Side-chain swaps in an antibody Fv against S23 ribosomal protein

The only tryptophan in this S23 ribosomal protein sequence sits on a helix near the N-terminus, followed by two lysines. That helix and another near the C-terminus form most of the site facing the antibody. The structures and binding effects described here are all computed estimates that experiments would have to confirm.

Target sequence: MDNLLVWKKAHELTLKIYEATKDFPRDELFGLTSQMRRASTSIPCNIVEGKARGSSKEFKRFLLIARGSLEELKYQIMLSKDLNYIDEEKHDVLQEKAKEVGRLLNGLMVSVDKSGK

Starting Fv: VH: EVKLEESGGGLVQPGGSMKLSCAASGFTFRYYIMDWVRQSPEKGLEWVAEIYPYLMPDAIHYAESVKGRFTVSRDDSKSSVYLQMNSLRAEDTGIYYCSGGAGDYWGQGTLVTVSA VL: QVVLTQSPGIMSASPGEKVTITCSASSSVHSMYWFQQKPGTSPKLWIYSTSGLASGVPARFRGSGSGTSYSLTISRMEAEDAATYYCQQDSDDTITFGGGTKLEIK

Numbering is sequential along each chain. Antibody residues are labelled heavy or light, and unlabelled residues are the target's. Each design makes one swap in the template, meaning the best design so far, and is compared with it.

The first design is light Y48F, at a framework tyrosine that hydrogen-bonds to Lys16 and rests against Lys16 and Val93. Predicted affinity is much higher, and this becomes the template. The phenylalanine leaves Lys16 and lies against Val93, Glu96 and Lys97, whose carbon atoms probably suit a ring without a hydroxyl. Nearby contacts also rearrange, with light Tyr33 gaining a hydrogen bond to Lys9, so the benefit may not be purely local.

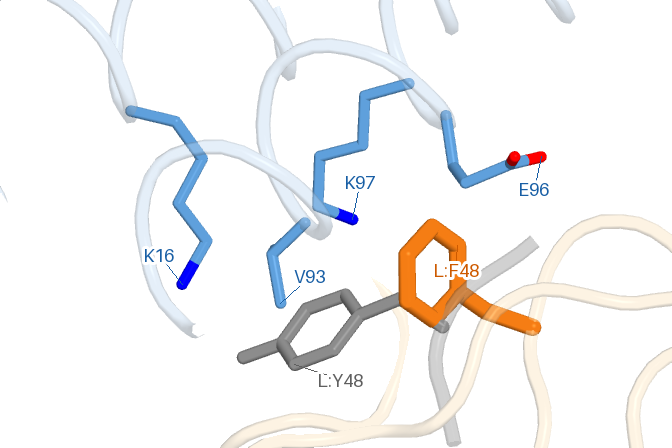
Light Y48F with target Lys16, Val93, Glu96 and Lys97, showing the old side chain in gray, the new one in orange and target residues in blue. Each close-up shows one of several predicted models, with close polar atoms joined by dashes; the discussion ignores those that don't recur across predictions.

Heavy Y32H replaces a CDR-H1 tyrosine that leans on Leu15. Predicted affinity is about the same, so the template stands. Histidine keeps the contact and heavy Tyr31 joins in, suggesting that a smaller ring is enough.

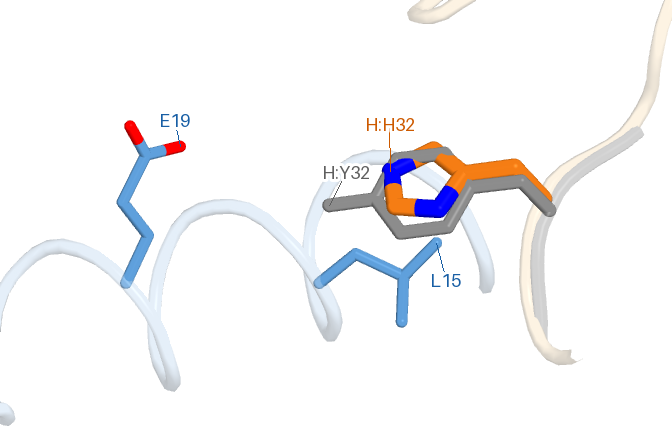
Heavy Y32H with target Leu15 and Glu19.

Heavy Y32L puts an aliphatic side chain in place of that same ring against Leu15. The swap is predicted to be harmless but no improvement, and is not kept. Leucine only grazes Leu15, but heavy Tyr31 again reaches it and may compensate.

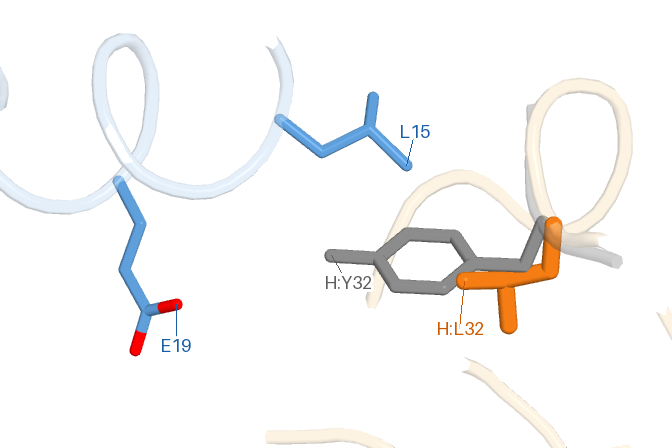
Heavy Y32L with target Leu15 and Glu19.

In CDR-L1, light Y33F removes the hydroxyl that hydrogen-bonds to Lys9 and Glu100. This design is predicted to bind far more weakly. Phenylalanine hardly reaches either residue, and light Ser49 trades a hydrogen bond with Arg103 for one with Glu100. The hydroxyl appears to matter because it links both helices.

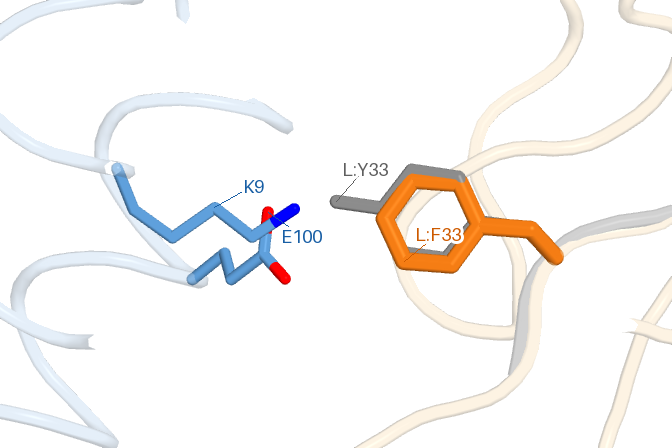
Light Y33F with target Lys9 and Glu100.

Light G52D adds an acid at a CDR-L2 glycine that just brushes Glu96. It is computed to be strongly unfavorable. No reliable pose emerges, so repulsion from Glu96 and strain in the loop are only possibilities.

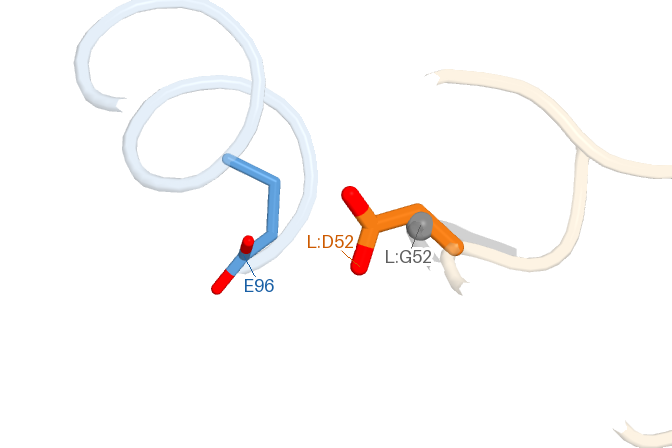
Light G52D with target Glu96.

Light H30Y enlarges a CDR-L1 ring that sits against Leu5 and Leu104. Predicted affinity is lower. Tyrosine touches the same two leucines, so the contacts do not explain the loss.

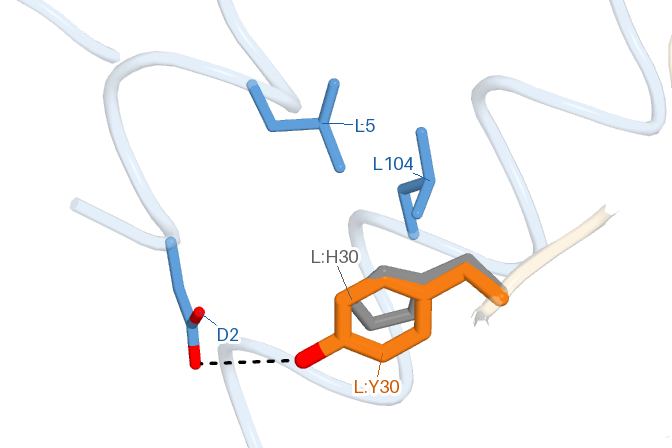
Light H30Y with target Asp2, Leu5 and Leu104.

In CDR-L3, light S91R changes a serine that barely reaches Leu5. The swap is expected to hurt. Arginine finds no stable partner, light Asp90 loses its salt bridge to Lys8, and light Asp92 loses contacts with Asp2 and the Leu5 backbone. A long cation between two aspartates may unsettle the loop.

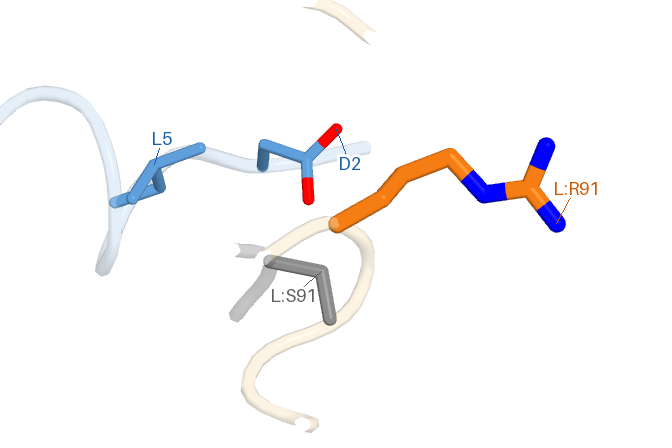
Light S91R with target Asp2 and Leu5.

Heavy Y52D replaces the CDR-H2 ring that lies across Leu4, Trp7 and Lys8. Predicted affinity is far lower. The complex cannot be modelled with confidence, but a short acid is presumably poor cover for this largely nonpolar patch.

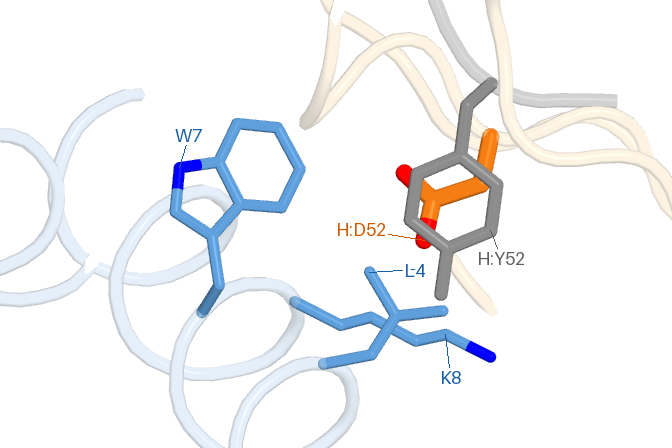
Heavy Y52D laid onto the template's pose, with target Leu4, Trp7 and Lys8.

Heavy Y52I offers that patch a branched hydrocarbon instead of the tyrosine. It is predicted to be very harmful. The pose shifts, isoleucine holds no consistent contact, and heavy Met56 comes off Trp7. Taken with the aspartate, this suggests that the broad ring matters and hydrophobicity alone is insufficient.

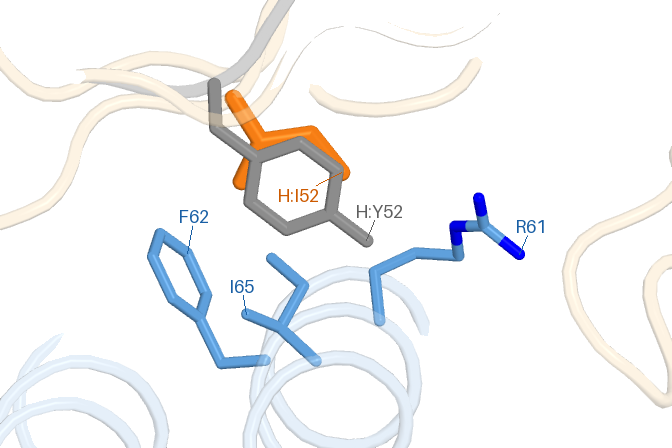
Heavy Y52I with the old binder laid onto the new pose, showing target Arg61, Phe62 and Ile65.

Light D90E lengthens a CDR-L3 acid that forms salt bridges with Lys8 and Lys9 and touches Leu5 and Lys9. This design is predicted to bind more tightly and becomes the template, carrying light Phe48 with it. The partners are unchanged, so the contacts give no clear reason, though an extra methylene may ease the reach to both lysines.

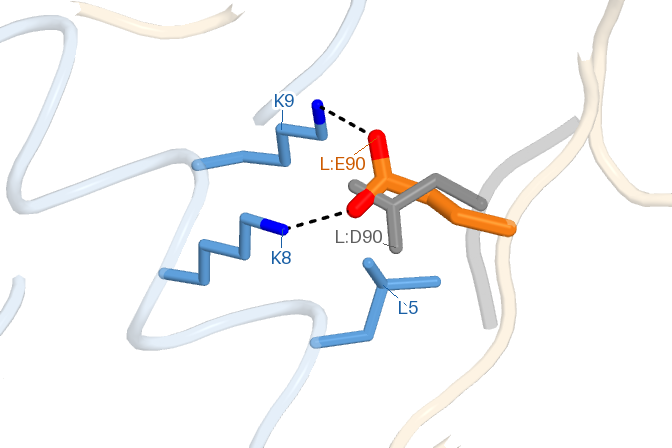
Light D90E with target Leu5, Lys8 and Lys9.

Light S31W puts a bulky ring at a CDR-L1 serine that only skims Glu100. The swap is expected to hurt badly. Tryptophan does contact Lys9, Glu100 and Leu104, but hydrogen bonds from light His30 to Asp2 and light Ser49 to Arg103 disappear, and light Asp92 shifts. The bulk probably displaces its neighbors.

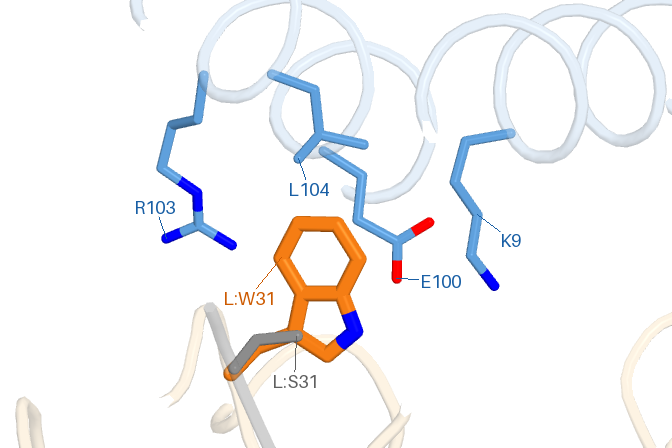
Light S31W with target Lys9, Glu100, Arg103 and Leu104.

Light A54S adds a hydroxyl to a CDR-L2 alanine in marginal contact with Glu89. Predicted affinity is essentially unchanged, and alanine stays. Serine makes no lasting contact, probably because the position is too peripheral.

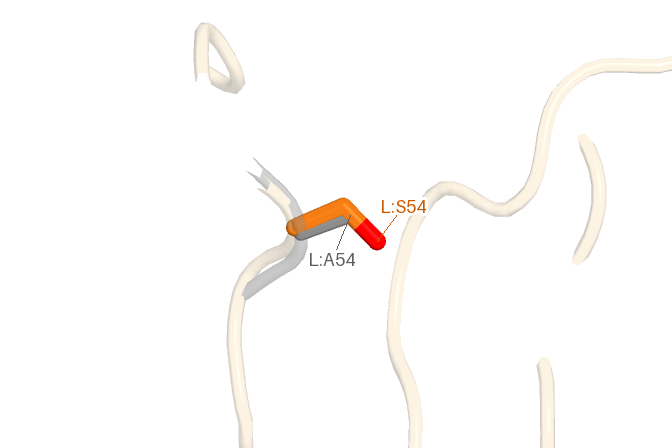
Light A54S, with no target residue near enough to draw.

Light E90R reverses the charge of the glutamate that pairs with Lys8 and Lys9. It is computed to be highly unfavorable. Both salt bridges vanish and arginine sits near the like-charged Lys9, consistent with this position needing an acid.

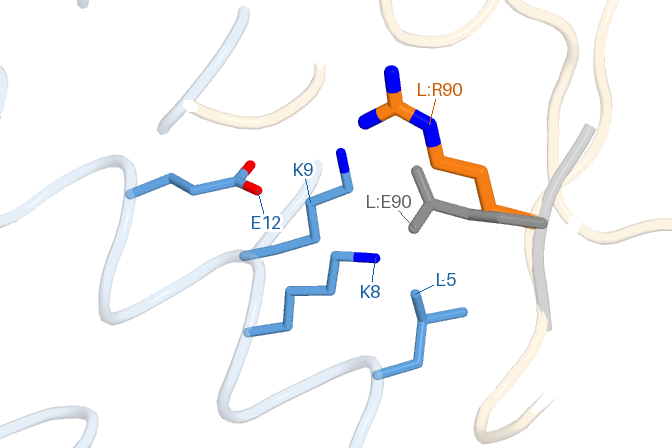
Light E90R with target Leu5, Lys8, Lys9 and Glu12.

Light S51K places a positive charge at a CDR-L2 serine now only loosely touching Glu96. The effect is computed to be about neutral, and the template stands. Lysine remains just as loosely engaged and forms no salt bridge, so an opposite charge nearby is apparently not enough.

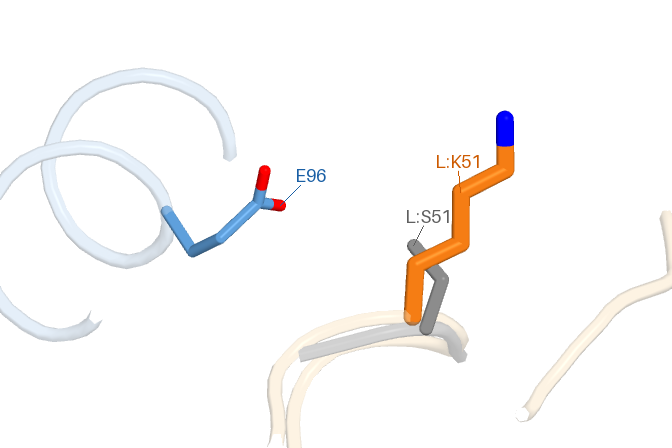
Light S51K with target Glu96.

Light H30R replaces the histidine, which in this template hydrogen-bonds to Asp2 and contacts Asp2, Leu5 and Leu104. Predicted affinity falls sharply. Arginine keeps only Leu5, and light Asp92 loses Leu4; a new hydrogen bond from heavy Tyr105 to Glu19 does not make up for it. Since tyrosine also fares worse, the compact imidazole seems the best fit of the three.

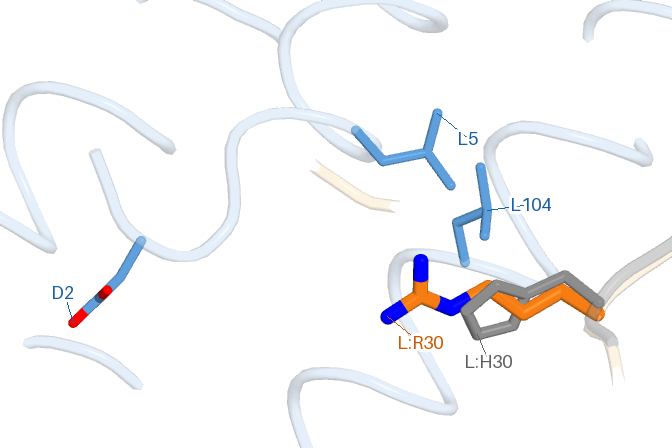
Light H30R with target Asp2, Leu5 and Leu104.

Heavy A102S adds a hydroxyl to the CDR-H3 alanine resting against Glu12. It is computed to be favorable and becomes the template. Serine hydrogen-bonds to both Lys9 and Glu12, and light Ser49 gains a backbone hydrogen bond to Arg103. A small group that can both donate and accept likely suits this pair of opposite charges.

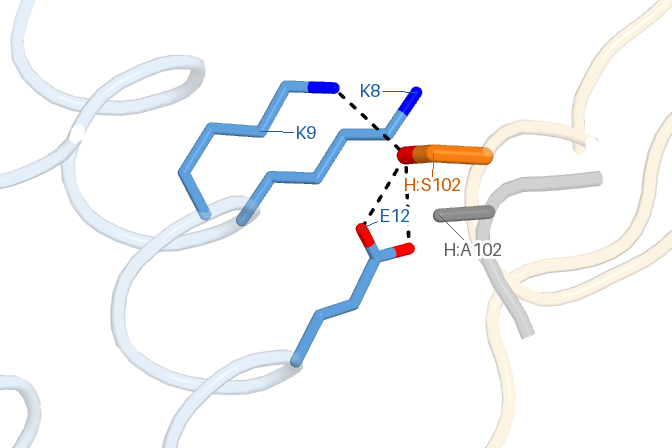
Heavy A102S with target Lys8, Lys9 and Glu12.

The best design overall combines light Y48F+D90E with heavy A102S. It is predicted to bind much more tightly than the starting Fv, and its interface is modelled with confidence.

Final Fv: VH: EVKLEESGGGLVQPGGSMKLSCAASGFTFRYYIMDWVRQSPEKGLEWVAEIYPYLMPDAIHYAESVKGRFTVSRDDSKSSVYLQMNSLRAEDTGIYYCSGGSGDYWGQGTLVTVSA VL: QVVLTQSPGIMSASPGEKVTITCSASSSVHSMYWFQQKPGTSPKLWIFSTSGLASGVPARFRGSGSGTSYSLTISRMEAEDAATYYCQQESDDTITFGGGTKLEIK

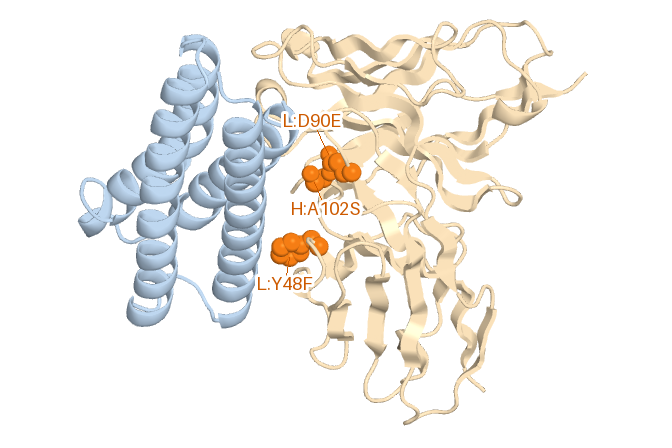
The final complex, with the target pale blue, the antibody pale orange and side chains that differ from the start as orange spheres.

For this target, the predictions favor a broad ring at heavy 52 over Leu4, Trp7 and Lys8, and phenylalanine at light 48 against Val93, Glu96 and Lys97. The lysine pair calls for an acid at light 90, preferably glutamate, with hydroxyls from light Tyr33 linking Lys9 to Glu100 and heavy Ser102 linking Lys9 to Glu12. Histidine is preferred at light 30, beside Leu5 and Leu104. Salt bridges from heavy Glu50 to Lys8 and heavy Asp104 to Lys16 are present at both start and finish but remain untested.

Heavy 32, light 51 and light 54 tolerate the swaps tried, without predicted gain. The predictions argue against arginine at light 30, 90 or 91, tryptophan at light 31, aspartate at light 52, and removing either the ring at heavy 52 or the hydroxyl at light 33.